# A nanobody against a helix and a strand edge

How does a binder hold a surface that is greasy and charged at once? Our site, on 4a-hydroxytetrahydrobiopterin dehydratase from Synechococcales, spans a helix, a strand edge and nearby loops. Its aromatic rings can be shielded from water at a profit, but they lie among carboxylates, arginines and backbone groups that are costly to bury without a partner.

The target sequence is: MEQPWTKRQRPDRLERRIEFADYESTRLFLERLNELSEQHQRYPDISFGRTYVNLTLRAEPDDNPLGDAEFSFATAVDALGN

The starting nanobody is: EVQLVESGGGVVQPGRSLRLSCAASGFSVSNNAVHWVRQAPGKGLEWIGYISSFGMRLYNPSLKSLVTISRDDSTNTLYLQMNSLRAEDTAIYYCAKSSSYFENMGNLNYLDYWGKGTLVTVSS

The predicted pose of the binder on its target:
Amino acid sequence: MEQPWTKRQRPDRLERRIEFADYESTRLFLERLNELSEQHQRYPDISFGRTYVNLTLRAEPDDNPLGDAEFSFATAVDALGN
Amino acid sequence: EVQLVESGGGVVQPGRSLRLSCAASGFSVSNNAVHWVRQAPGKGLEWIGYISSFGMRLYNPSLKSLVTISRDDSTNTLYLQMNSLRAEDTAIYYCAKSSSYFENMGNLNYLDYWGKGTLVTVSS
Repeated sequence: MEQPWTKRQRPDRLERRIEFADYESTRLFLERLNELSEQHQRYPDISFGRTYVNLTLRAEPDDNPLGDAEFSFATAVDALGN
Repeated sequence: EVQLVESGGGVVQPGRSLRLSCAASGFSVSNNAVHWVRQAPGKGLEWIGYISSFGMRLYNPSLKSLVTISRDDSTNTLYLQMNSLRAEDTAIYYCAKSSSYFENMGNLNYLDYWGKGTLVTVSS
């Protein structure tokens, strides 16, 4: 089964790219993502355009391995994309 | 040289509206995200929102019913419209930008250039 997140090293991080059908879908996702970030107090690095979003999740502090907090947040983000 | 100058602050009664301005120079607001951030007395910085280079408006969800951000490309100025102001909206309001093109909404560590701020006092 394909996972939506890619695990990377140096540093340890989770990356995901999400493409959207249109501008409004992208905007709504970003708005919901911001709400989720406020709830979890966890803020991914975001690069986005009119119809795409690239996300990177790092451990905090950056030198730590990825842990349950990062994976839990990634799962919550996946639920937004449904 | 990048400069950001906020204006429009002052004393305002609860329930009223106020519009703040952020005059930018040294870069184009149409190509760079500029964020609004505030700091209430004795509190930390709170991200308000921004408008992207292509016009997408994004807000802190706790404030989105209060605020509207707009941009005038011809005068290189951003605006923050605030409505139904409350005493807890008393704060210094800043505009800020990153040196990087990459965006990170709500993460204030990415903001490298800041204005001096404009004080808004909501008081009877």

Residues are numbered sequentially along each chain, with no antibody numbering scheme. Every structure here is predicted, and every change in binding is computed from those structures rather than measured.

At the start, the binder's CDR2 gathers around target Phe48 and the helix, while CDR3 runs along the strand and reaches target Tyr43. We compare each variant with the reference, meaning the best design so far.

## CDR3 at the strand edge

We begin with Glu103→Phe in CDR3, and predicted affinity increases greatly. Both residues form a backbone hydrogen bond with target Ile46 and lie against target Phe48, but the ring also packs against Ile46. A hydrophobic side chain probably suits this patch better than a carboxylate. Some other contacts shift, and binder Tyr110 loses its hydrogen bond to target Asp45. This variant becomes the reference.

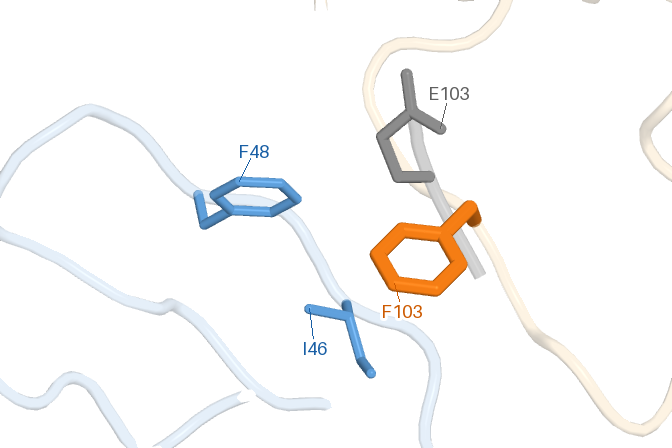
Glu103→Phe beside target Ile46 and Phe48, with the old side chain in gray, the new one in orange and target residues in blue. These views use one predicted model apiece and draw its polar contacts as dashes; the description keeps to bonds found in a majority of the models.

Two residues along, Met105→His is predicted to be tolerated, with no real change in rank. Methionine touches target Asn34, Glu38 and Tyr43. Histidine gives up Glu38 and adds a hydrogen bond to Asn34, while binder Asn104 loses one to the backbone of target Pro44. The gains and losses may cancel, and we keep methionine.

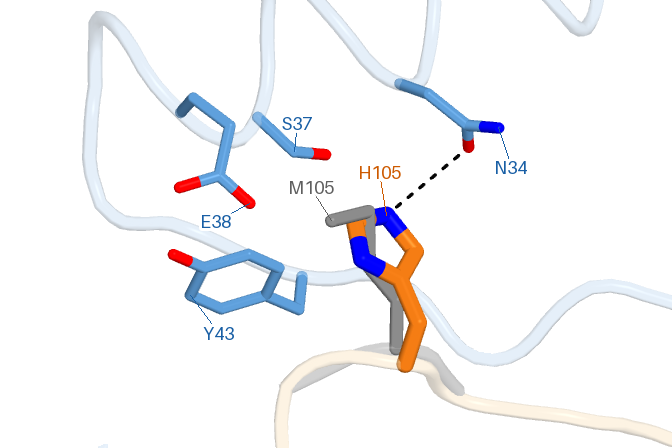
Met105→His with target Asn34, Ser37, Glu38 and Tyr43.

With Phe102→Ile, also in CDR3, predicted affinity is essentially unchanged. The ring rests on target Asp45 and Ser47, whereas isoleucine reaches only Asp45. The serine contact seems to be worth little, and the reference stands.

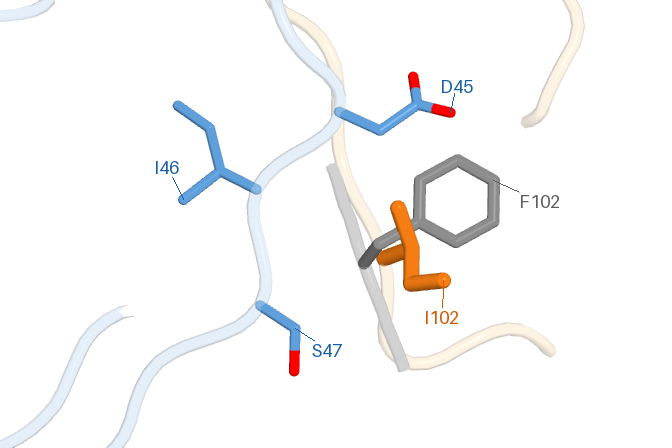
Phe102→Ile with target Asp45, Ile46 and Ser47.

## CDR2 around target Tyr23 and Phe48

Over in CDR2, the Phe54→Glu variant is predicted to bind far worse. Phenylalanine nestles among target Tyr23, Phe48, Gly49 and Arg50. Glutamate retains only Arg50, with which it forms a salt bridge. Pairing those charges apparently cannot repay the loss of broad aromatic packing.

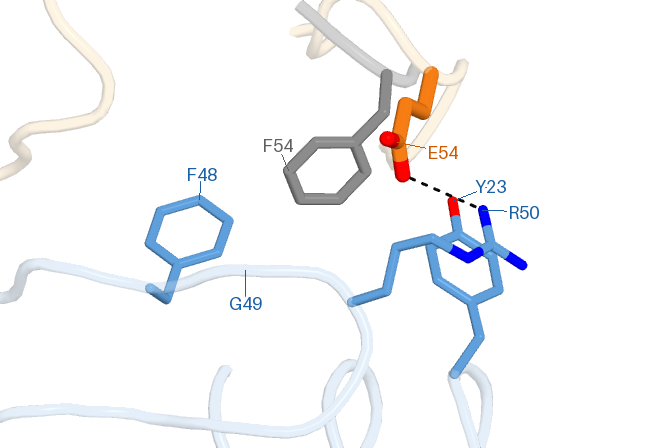
Phe54→Glu with target Tyr23, Phe48, Gly49 and Arg50.

Met56→Val, in the same loop, ranks far lower than the reference. Methionine lies against target Tyr23, Arg27 and Phe48, and its backbone hydrogen-bonds to Tyr23. The valine variant cannot be placed reliably, so its contacts are unknown. A short, branched side chain may be unable to span the same surface.

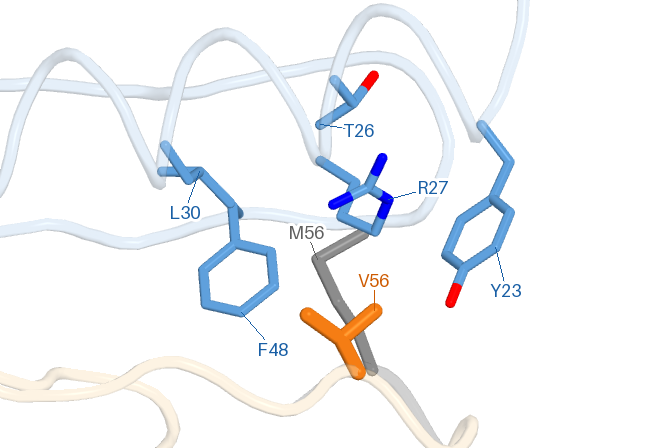
Met56→Val with target Tyr23, Thr26, Arg27, Leu30 and Phe48.

What about Leu58→Tyr? Predicted affinity decreases sharply. This CDR2 leucine touches both Leu30 on the target's helix and Phe48 on its strand. With tyrosine, the model settles on no dependable arrangement of the complex, so we can only suspect that the ring is too large for the space.

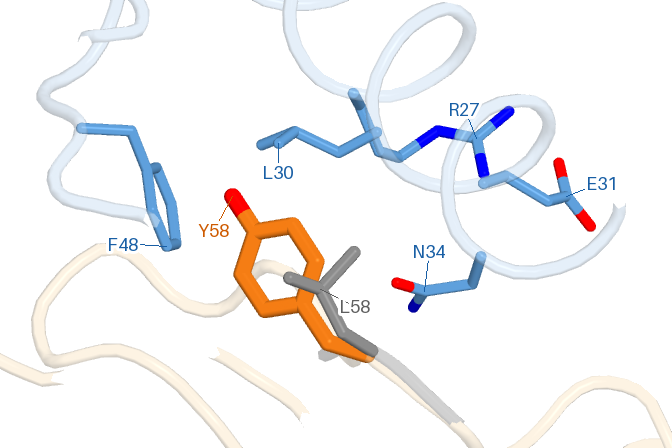
Leu58→Tyr, laid onto the reference's pose, with target Arg27, Leu30, Glu31, Asn34 and Phe48.

Gly55→Arg leaves predicted affinity about where it is. Glycine only grazes target Tyr23, and arginine, for all its length, does no more. This CDR2 side chain probably points toward solvent, and we stay with glycine.

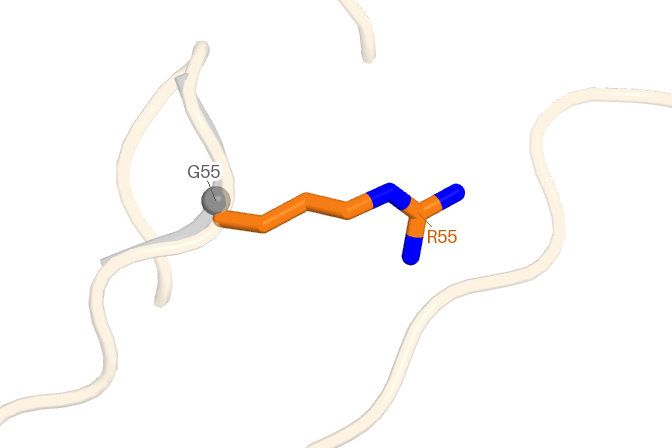
Gly55→Arg, with no target residue near enough to be drawn.

Back at position 56, Met56→Ile is predicted to be very damaging. No trustworthy pose emerges to tell us what becomes of methionine's contacts with target Tyr23, Arg27 and Phe48. Isoleucine and valine are both hydrophobic and both branch next to the backbone, which suggests that methionine's reach and flexibility matter here.

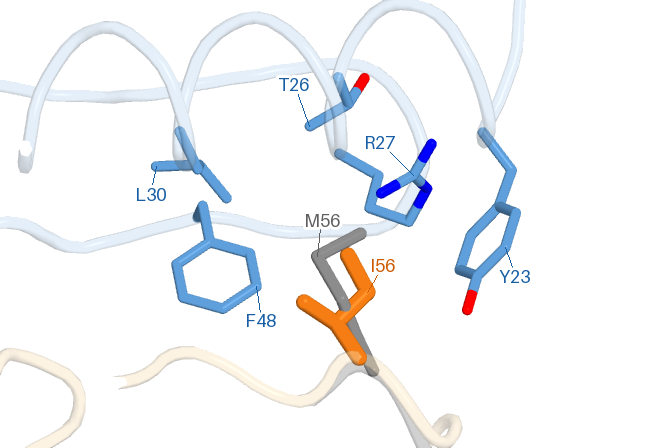
Met56→Ile with target Tyr23, Thr26, Arg27, Leu30 and Phe48.

## The flanks of the CDR3 contact

In CDR3, the Gly106→Arg variant is predicted to bind better. Glycine hardly meets target Tyr43. Arginine lies against that ring and forms a salt bridge with target Glu60, so it plausibly gains from both its long stem and its charged tip. The reference now carries Glu103→Phe/Gly106→Arg.

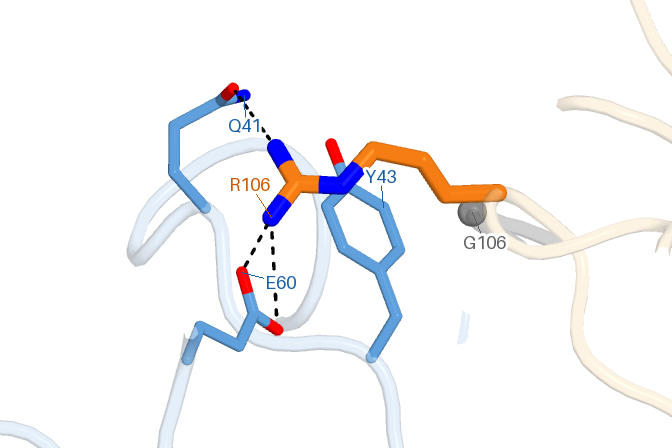
Gly106→Arg with target Gln41, Tyr43 and Glu60.

On this background, Phe102→Thr ranks about level with the reference. Like isoleucine, threonine keeps the contact with target Asp45 and lets go of Ser47. Aromatic, aliphatic and small polar residues thus fare alike here, and phenylalanine stays.

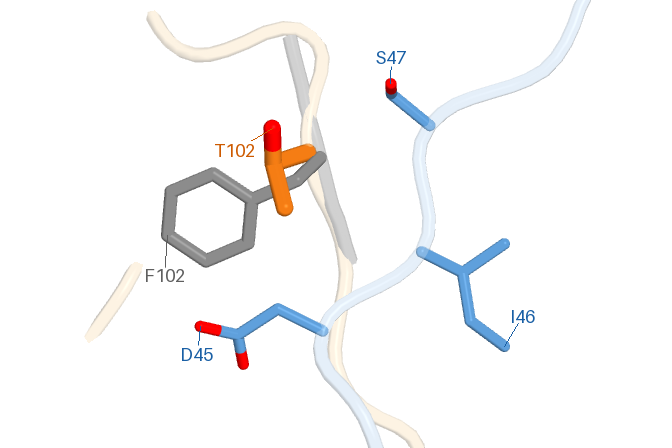
Phe102→Thr with target Asp45, Ile46 and Ser47.

## CDR2 against the helix and strand

For Leu58→Trp, predicted affinity is much lower. Tryptophan keeps leucine's contacts with target Leu30 and Phe48, adds Asn34 and Ile46, and hydrogen-bonds to the Leu30 backbone. Meanwhile, Pro61 in the binder's framework loses touch with target Glu38. These contacts alone do not explain so large a drop. Taken with the tyrosine result, it suggests that a bulky ring strains the fit.

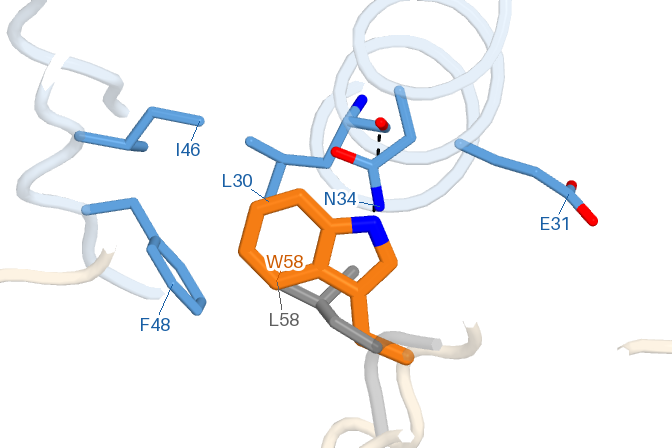
Leu58→Trp with target Leu30, Glu31, Asn34, Ile46 and Phe48.

The CDR2 mutation Ser52→Leu is predicted to be strongly damaging. Either residue touches target Phe48, so look at the neighbours. Binder Phe54 loses target Phe48 and Gly49, and binder Met56 also loses Phe48, although binder Leu58 picks up target Glu31. The larger side chain appears to crowd its neighbours off the target's ring.

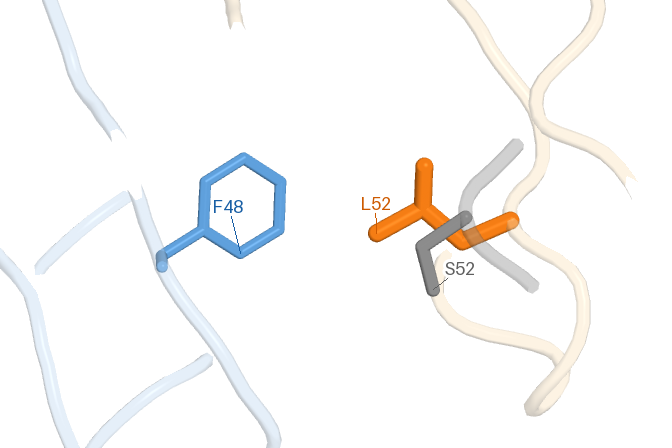
Ser52→Leu with target Phe48.

## CDR3 around target Tyr43

With Arg106→Asn, predicted affinity decreases. Asparagine still rests against target Tyr43, but the salt bridge to target Glu60 is gone. Since glycine also lacks that bridge and also ranks below arginine, the charge pair is the likely source of arginine's advantage.

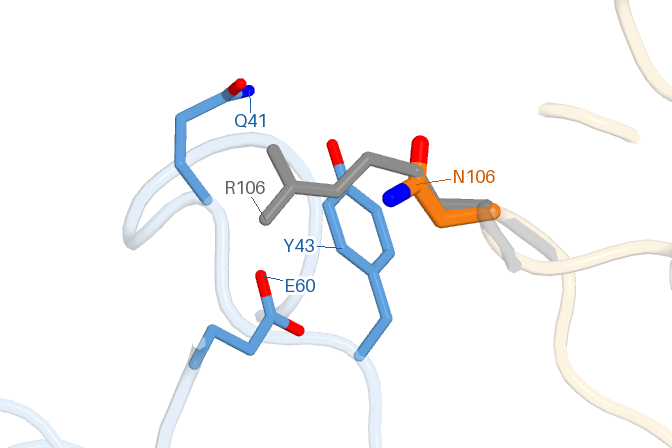
Arg106→Asn with target Gln41, Tyr43 and Glu60.

Next comes Asn104→Tyr, which ranks far lower. Asparagine packs against target Tyr43 and hydrogen-bonds to Asp45 and to the backbone of Tyr43 and Pro44. Tyrosine merely leans on Asp45, and binder Arg106 loses its salt bridge to target Glu60. The compact amide seems to pin this stretch of CDR3 in a way the ring cannot.

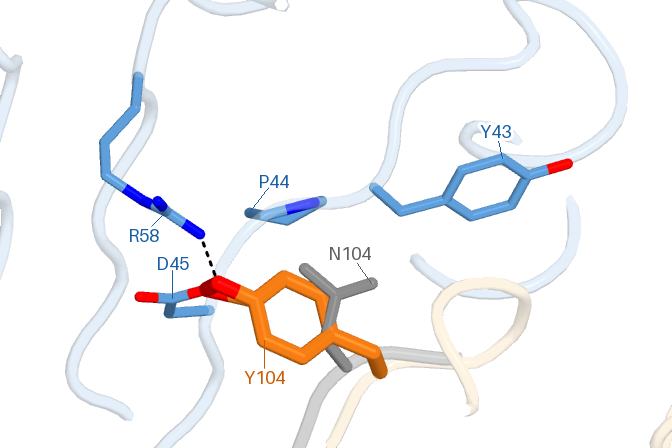
Asn104→Tyr with target Tyr43, Pro44, Asp45 and Arg58.

At the same position, the Asn104→Ser variant is predicted to bind much worse. Its pose is too uncertain for us to read contacts from it. Serine is small and polar, so excess bulk cannot explain both results. More likely, the hydrogen bonds to target Tyr43, Pro44 and Asp45 depend on the length and geometry of the amide.

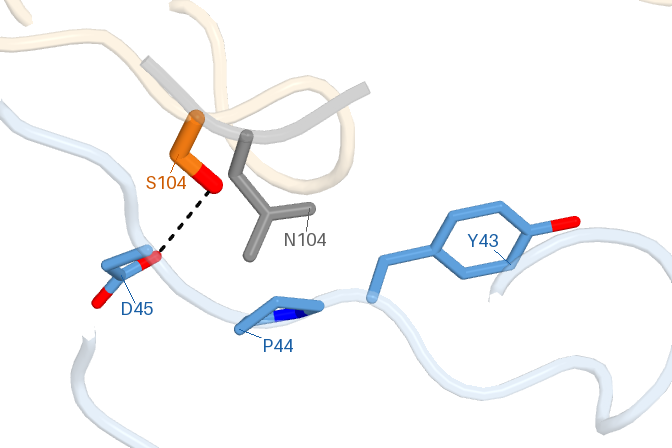
Asn104→Ser with target Tyr43, Pro44 and Asp45.

One step along, Met105→Phe brings a large decrease in predicted affinity. The ring stays in touch with target Asn34 but trades Glu38 and Tyr43 for Leu33 and Ile46. Recall that histidine keeps Tyr43 and is tolerated. The trouble may therefore be the move away from Tyr43, or the fit of a larger, nonpolar ring.

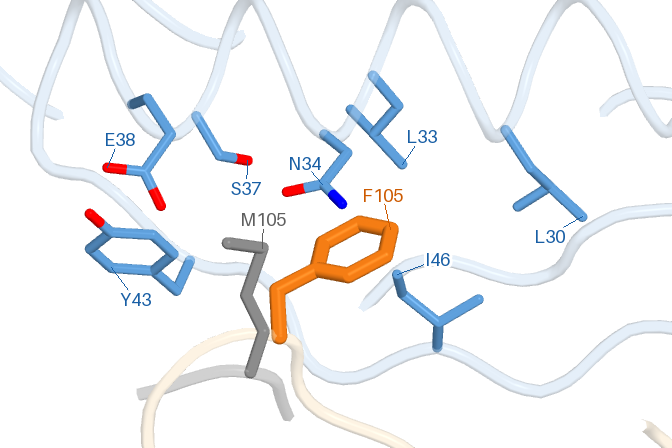
Met105→Phe with target residues including Leu33, Asn34, Glu38, Tyr43 and Ile46.

## CDR2 and CDR1

Returning to CDR2, Phe54→Thr ranks much lower. Where the ring covers target Tyr23, Phe48, Gly49 and Arg50, threonine only brushes Tyr23 and Arg50. It is presumably too small to fill that surface.

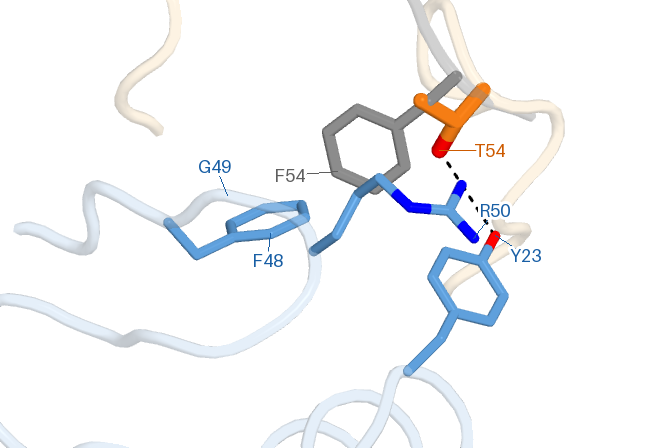
Phe54→Thr with target Tyr23, Phe48, Gly49 and Arg50.

Now we see Phe54→Glu on the reference that carries Arg106, and predicted affinity is again far lower. Of the ring's partners, glutamate touches only target Arg50, this time without a salt bridge. Binder Phe103 also loses its contact with target Phe48. Both backgrounds point to a need for the ring's packing.

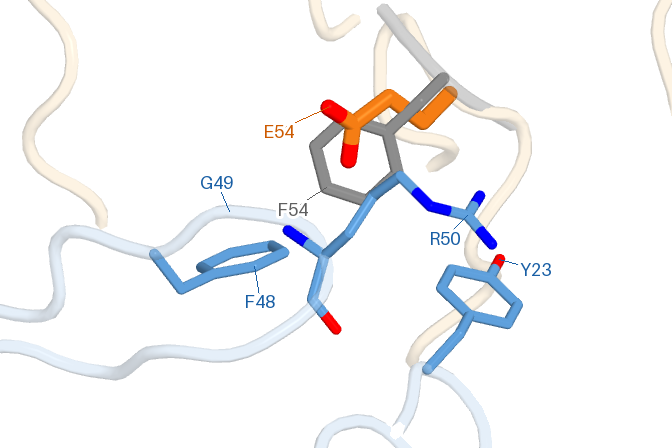
Phe54→Glu with target Tyr23, Phe48, Gly49 and Arg50.

In CDR1, Ala33→Gly is predicted to be advantageous. Neither residue makes a lasting contact with the target, so the contacts offer no explanation. Removing the methyl group might let nearby loops settle differently, but that is conjecture. The mutation joins the reference.

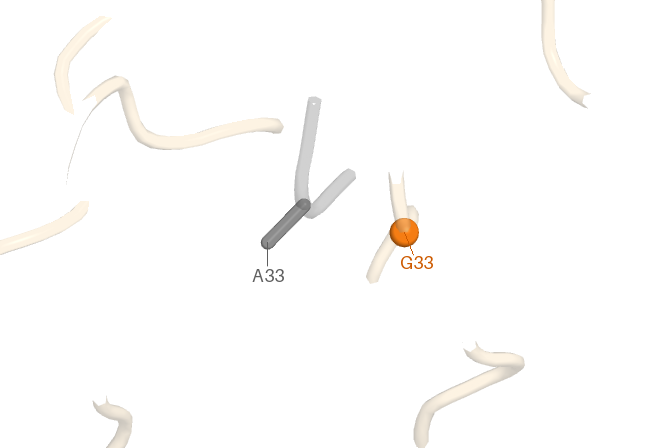
Ala33→Gly, with no target residue near enough to be drawn.

## The whole interface

The best design of the series is Ala33→Gly/Glu103→Phe/Gly106→Arg. It ranks far higher than the starting nanobody, and its interface is predicted with confidence.

Its sequence is: EVQLVESGGGVVQPGRSLRLSCAASGFSVSNNGVHWVRQAPGKGLEWIGYISSFGMRLYNPSLKSLVTISRDDSTNTLYLQMNSLRAEDTAIYYCAKSSSYFFNMRNLNYLDYWGKGTLVTVSS

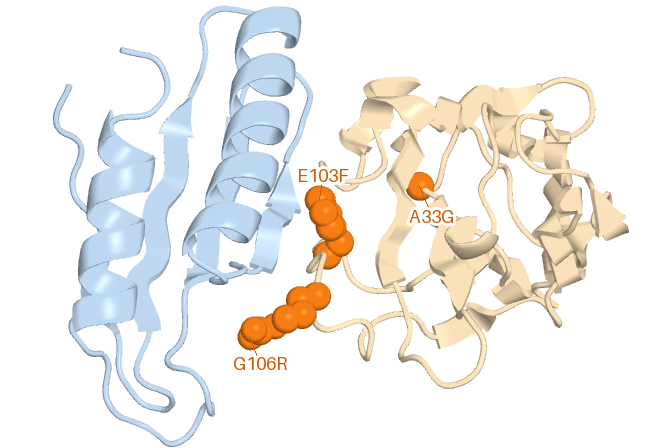
The whole final complex, with the target in pale blue, the binder in pale orange and the side chains that differ from the start as orange spheres.

So what does this target want from a binder? Around target Phe48, the predictions favor a closely fitted hydrophobic cluster: aromatic rings at binder positions 54 and 103, a long, flexible methionine at 56 and a modestly sized leucine at 58, with a small serine at 52 leaving them room.

Around target Tyr43, they favor well-placed polar groups. Next to the backbone hydrogen bond between binder Phe103 and target Ile46, binder Asn104 ties CDR3 to the target's backbone and Asp45, and binder Arg106 reaches target Glu60. Between them, position 105 accepts methionine or histidine. Binder positions 55 and 102 tolerate the substitutions tried, and glycine is preferred to alanine at 33.

The predictions argue against large rings at 58, added bulk at 52, branching next to the backbone at 56, phenylalanine at 105 and giving up the amide at 104. They also discourage trading the ring at 54 for a small or acidic residue, even when a salt bridge is on offer.